Q: The target is a conserved domain protein from Gammaproteobacteria, possibly just one domain of it: MYTALPVRHPFRNKRPMMTGREGVTRYRLIFTPGPLPHPDLIRELNAWRSIIRMLGLNGCDPQRYGGLAYGNVSLRLPDGGIRFLISGTQTGGRMHLTADDYCEVHGFDLETNRLEARGPIPPSSEALTHAAVYRADPAWHCVMHAHSPEIWRHAGTLGLRTTAPEIEYGTPAMALAVAALATKPGVPLIAMLGHSDGVIAYGGTVDATARILITYLAEALQLDDSSTAGQPATTP

The starting binder is a nanobody: QLQLVESGGGLVQAGGSMRLSCAASGTIADILVGWHRQAPGKQRELVAKIMGDYANYDDSVKGRFTISRDNTKNTVYLQMNSLKVEDTAVYYCAALDIDDLDRIYWGQGTQVTVSS

How does it sit on the target?

A: All structures here are predictions, and every binding outcome is computed from them, not measured. Numbering runs sequentially along each chain, without an antibody scheme.

In the binder's CDR3, L101 nestles against target L29, T89, P122 and S125, while its backbone hydrogen-bonds to T89 and Q90. Binder D102 touches target L68 and hydrogen-bonds to S125 and Y169. Binder L96 meets target T89, I98 meets F31 and P122, and I104 meets Q90.

In CDR2, M51 and Y54 cover a proline-rich patch, N56 hydrogen-bonds to target D100, and K49 forms a salt bridge with target D101. CDR1 places L32 against target I121 and P122.

Q: What does Y54N do in CDR2?

A: Predicted binding is weaker. Y54 lies against target P33, G34 and P35, and the asparagine variant has no reliable pose. Aromatic rings pack well on prolines, so a small polar amide probably covers this loop poorly.

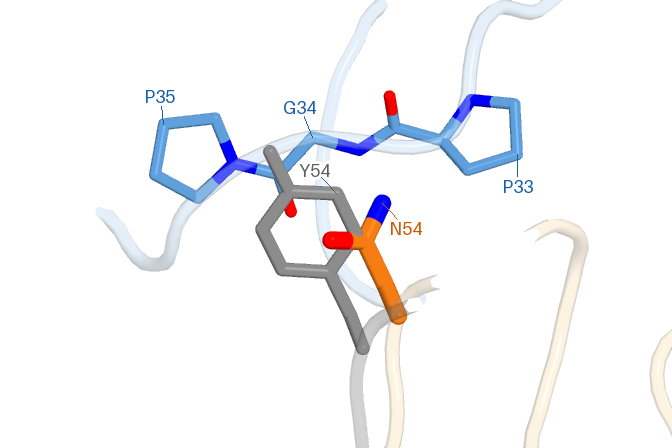
Y54N beside target P33, G34 and P35, with the old side chain gray, the new one orange and target residues blue. Dashes in these pictures mark polar contacts in a single prediction; the text follows the consensus of the predictions, so the two can differ.

Q: And L101V/I104L in CDR3?

A: The predicted effect is strongly negative. L101 reaches target L29, T89, P122 and S125, and I104 rests on Q90, but the variant cannot be placed with confidence. Valine may be too short for that site, though either substitution could be responsible.

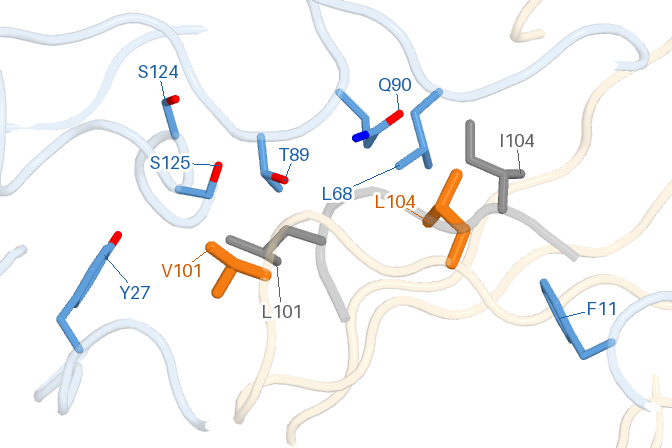
L101V/I104L with target residues including T89, Q90 and S125.

Q: How about G52P/I104V, in CDR2 and CDR3?

A: This pair is expected to reduce affinity sharply. Binder G52 only grazes target P33, I104 contacts Q90, and no dependable arrangement emerges after the change. Proline could restrict the CDR2 backbone and valine could shorten the reach to Q90, but their effects are not separated.

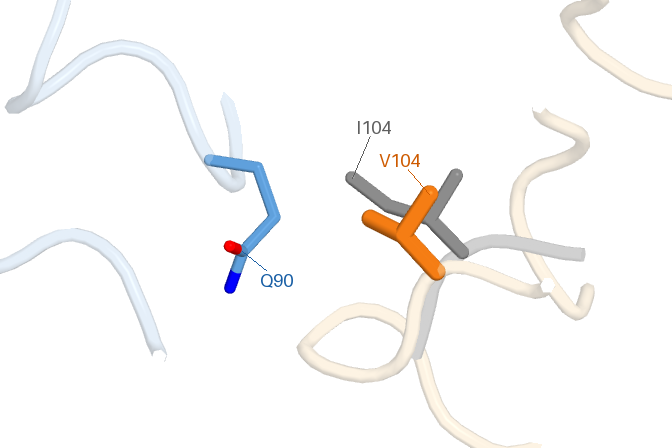
I104V next to target Q90.

Q: What happens with D102T in CDR3?

A: Predicted binding is much weaker. The aspartate hydrogen-bonds to target S125 and Y169, while the threonine variant's placement is uncertain. A single hydroxyl on a branched side chain probably cannot stand in for a carboxylate accepting bonds from both.

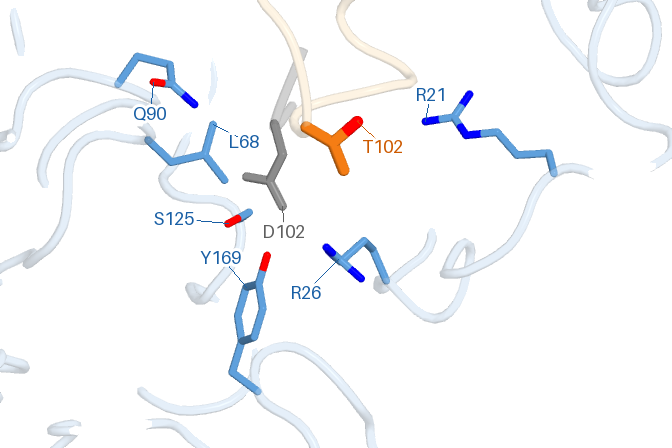
D102T overlaid on the current lead's pose, near target L68, S125 and Y169.

Q: What about T27Y in CDR1, combined as T27Y/D102V?

A: The pair has a large negative predicted effect. Binder T27 has no steady target contact to lose, whereas valine cannot make D102's side-chain bonds to target S125 and Y169. That makes D102V the likelier cause, although there is no trustworthy pose to check.

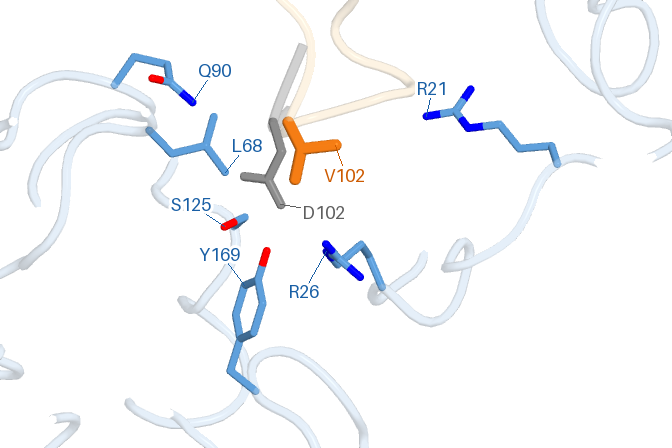
D102V overlaid on the current lead's pose, near target L68, S125 and Y169.

Q: How does L101V/D102P fare?

A: Affinity is expected to fall steeply. These binder neighbors normally hydrogen-bond to target T89, Q90, S125 and Y169, and the variant's position is unresolved. Proline removes the carboxylate and may bend the adjacent backbone, while valine offers less packing surface.

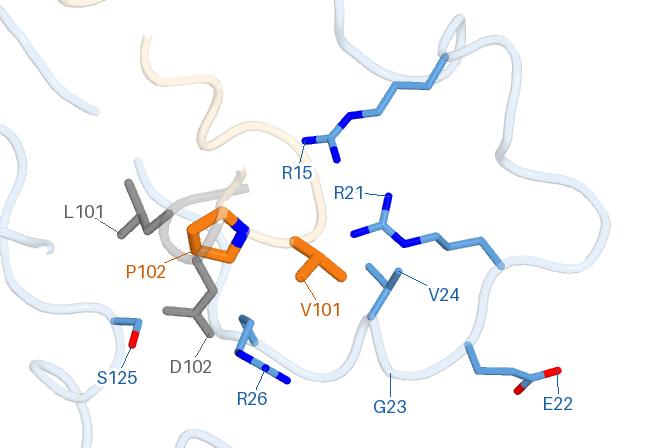
L101V/D102P overlaid on the current lead's pose, with target G23, V24, R26 and S125.

Q: And Y54T/I98Y, spanning CDR2 and CDR3?

A: The predicted effect is negative. In the current lead, Y54 covers target P33 through P35, and I98 packs against F31 and P122. The new contacts cannot be read reliably. Threonine may cover too little, tyrosine may crowd its site, or both.

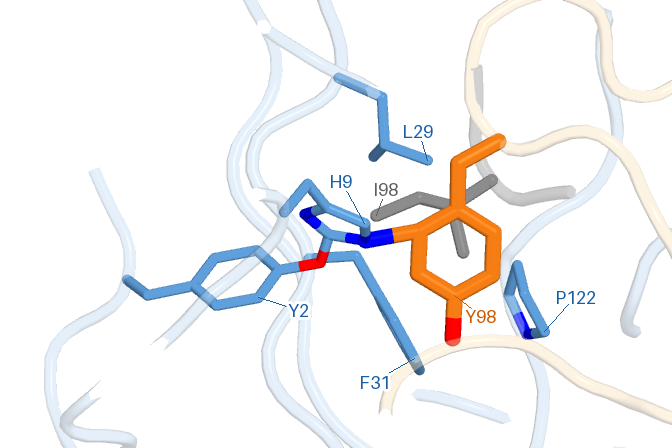
I98Y with target residues including L29, F31 and P122.

Q: What does the charge reversal R103E do in CDR3?

A: It is expected to reduce affinity. R103 has no persistent target contact and the variant lacks a convincing pose, so contacts do not explain this. Another negative charge in an already acidic loop might be unfavorable.

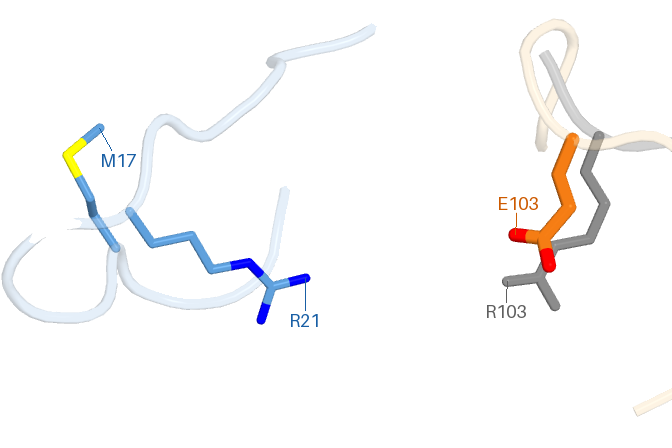
R103E near target M17 and R21.

Q: How about D30T/Y54V, in CDR1 and CDR2?

A: Predicted binding is weaker. Binder D30 makes no steady contact, Y54 lies along target P33 through P35, and the variant's placement is unclear. Loss of the ring would fit the asparagine and threonine results at 54, though D30T may contribute.

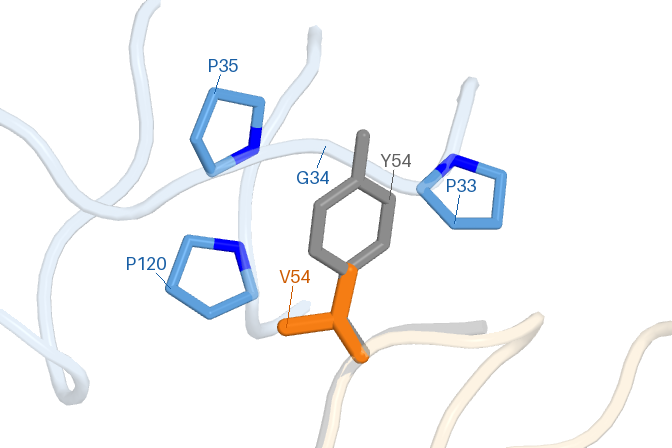
Y54V overlaid on the current lead's pose, beside target P33, G34, P35 and P120.

Q: What comes of T27D/R103S?

A: Predicted binding is essentially unchanged, so the starting design remains the current lead. Binder position 27 has no steady contact with either residue, and S103 only brushes target Q90. Arginine therefore seems dispensable, suggesting that R103E suffers from the added glutamate, unless T27D masks a loss here.

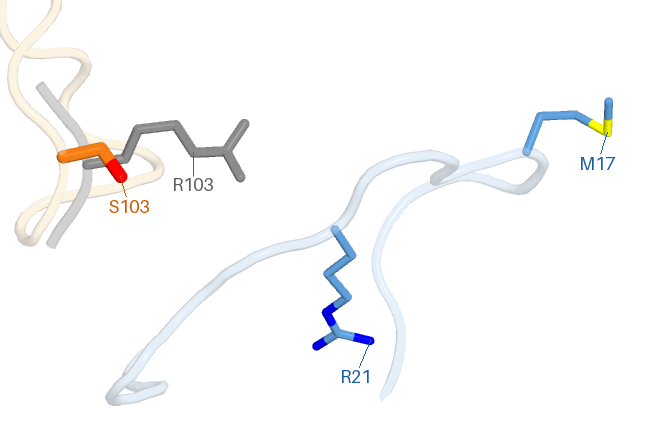
R103S near target M17 and R21.

Q: What about the amide at 102, D102N?

A: A large drop in affinity is predicted. The bonds from D102 to target S125 and Y169 give way to an uncertain pose. Asparagine keeps roughly the same shape but loses the charge and swaps an acceptor oxygen for a donor group, so the carboxylate itself appears to matter.

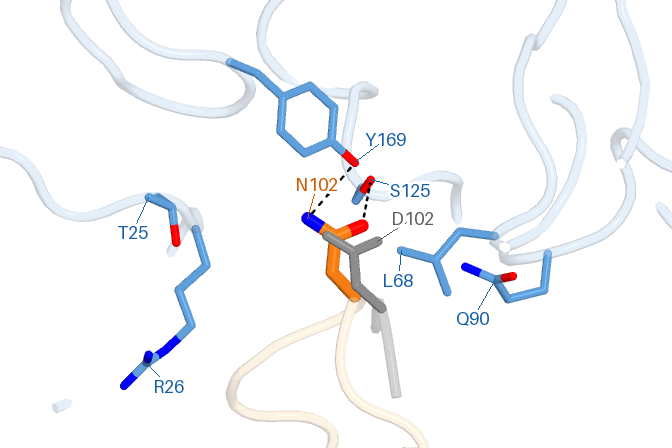
D102N with target residues including L68, S125 and Y169.

Q: And D102G?

A: The predicted effect is again strongly negative, with no well-defined complex. Glycine leaves no side chain to touch target L68 or bond to S125 and Y169. It may also loosen the loop, but the missing carboxylate is what all these substitutions at 102 share.

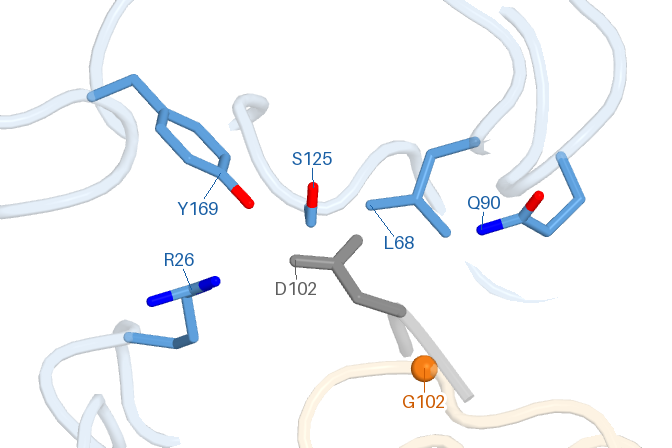
D102G overlaid on the current lead's pose, near target L68, S125 and Y169.

Q: What does M51Y do in CDR2?

A: Predicted binding is far weaker. Methionine fits among target F31, P33 and P122, whereas the tyrosine variant cannot be positioned reliably. A flexible nonpolar chain can probably adapt to those rings in a way that a broad, rigid phenol cannot.

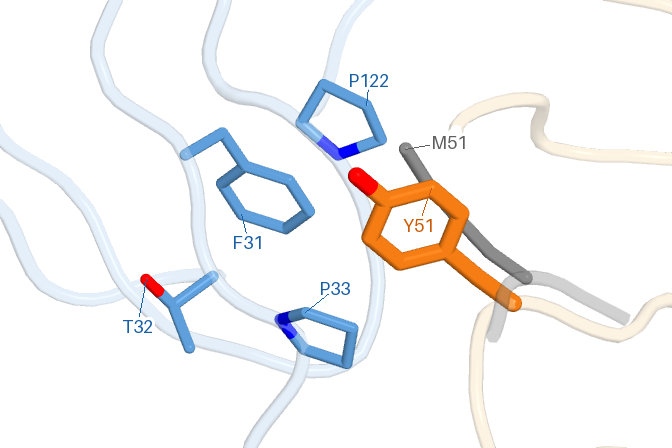
M51Y beside target F31, T32, P33 and P122.

Q: How does N56S fare in the same loop?

A: It is expected to enhance affinity greatly, and this variant becomes the current lead. Serine still touches target D100 but lacks asparagine's hydrogen bond to it. Elsewhere, binder framework residue L46 gains contact with target R94, binder Y54 with target P120, and binder D100 with target V24. Binder K49 stops packing against target D100. The smaller side chain may let the nanobody settle in a way that outweighs the lost bond.

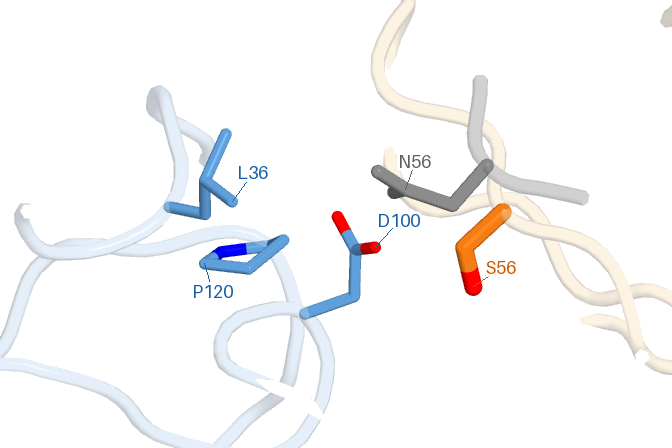
N56S with target L36, D100 and P120.

Q: What about adding A55K next door?

A: Predicted binding is much weaker than for the current lead, so alanine stays. A55 lightly touches target D100, but lysine finds no steady partner despite that nearby acid. Binder L46 also loses its contact with target R94, hinting that the long side chain disturbs how the nanobody sits.

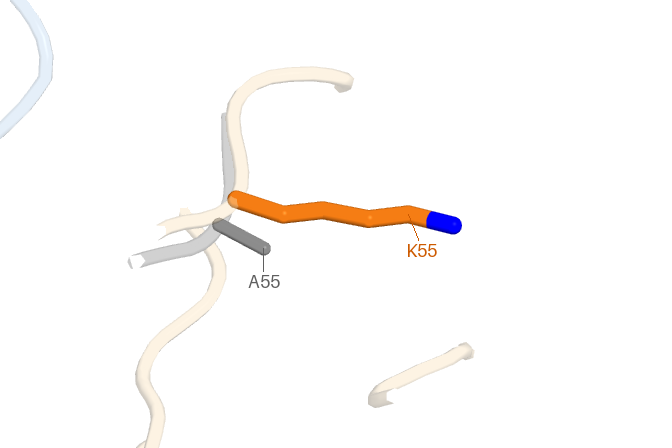
A55K, with no target residue close enough to be drawn.

Q: And I31F in CDR1?

A: The predicted effect is positive, and I31F joins N56S in the current lead. Neither side chain at binder position 31 touches the target consistently, and binder D100 loses its contact with target V24. The contacts do not explain the gain, though the ring might help shape the binder's own loops.

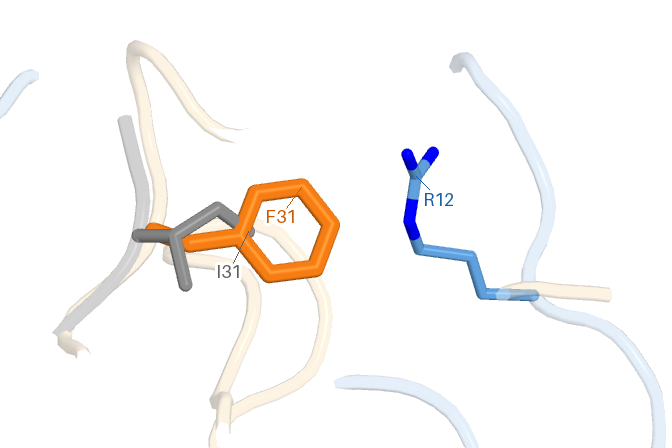
I31F near target R12.

Q: What does L96I/D100E do in CDR3?

A: Predicted binding is stronger, and both substitutions are kept. Binder I96 retains the contact with target T89 and adds Q90. Binder E100 preserves the backbone hydrogen bond to target T25 and also packs against G23.

Binder L101 and D102 gain backbone-to-backbone hydrogen bonds with target G23, and D102 now packs against Y169. In exchange, binder I98 loses target F31, and L101 loses target L29. CDR3 seems to shift toward the target's G23 loop, though neither substitution can be credited alone.

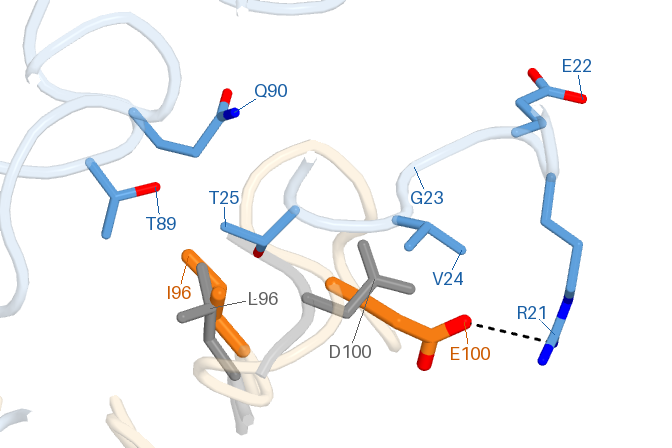
L96I/D100E with target residues including G23, T25, T89 and Q90.

Q: Which design comes out best overall?

A: The one carrying I31F/N56S/L96I/D100E, with a confidently modelled interface and much stronger predicted binding than the start. Its sequence is: QLQLVESGGGLVQAGGSMRLSCAASGTIADFLVGWHRQAPGKQRELVAKIMGDYASYDDSVKGRFTISRDNTKNTVYLQMNSLKVEDTAVYYCAAIDIDELDRIYWGQGTQVTVSS

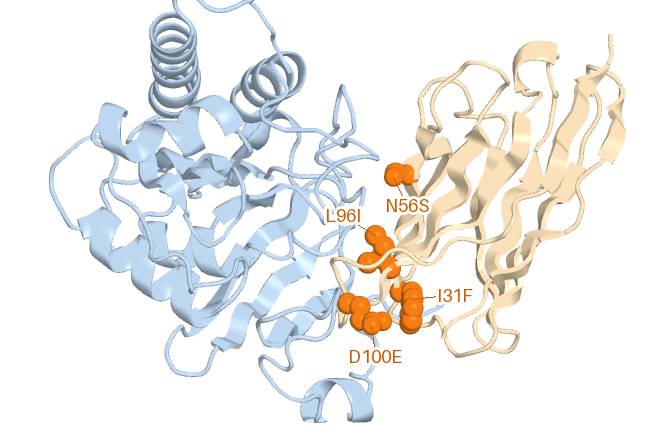
The whole final complex, with the target pale blue, the binder pale orange and side chains that differ from the start as orange spheres.

Q: What does this target want from a binder?

A: In CDR3, the predictions favor aspartate at 102, hydrogen-bonded to target S125 and Y169, and a backbone that bonds to target G23, T25, T89 and Q90. Leucine at 101 and isoleucines at 96, 98 and 104 supply packing, with glutamate at 100 reaching target G23, although these positions are varied only in pairs.

In CDR2, they favor flexible, nonpolar M51 among the target's F31 and prolines, aromatic Y54 along target P33 through P35, and a small serine at 56 beside target D100. Phenylalanine at binder 31 helps without steady contact. Binder L32 and L46 add packing and K49 a salt bridge, but none is varied.

The predictions argue against replacing binder D102, even with asparagine, removing the ring at 54, or introducing tyrosine at 51, lysine at 55 or glutamate at 103. Proline at 52 and valine at 101 also look unfavorable, on the less direct evidence of paired substitutions.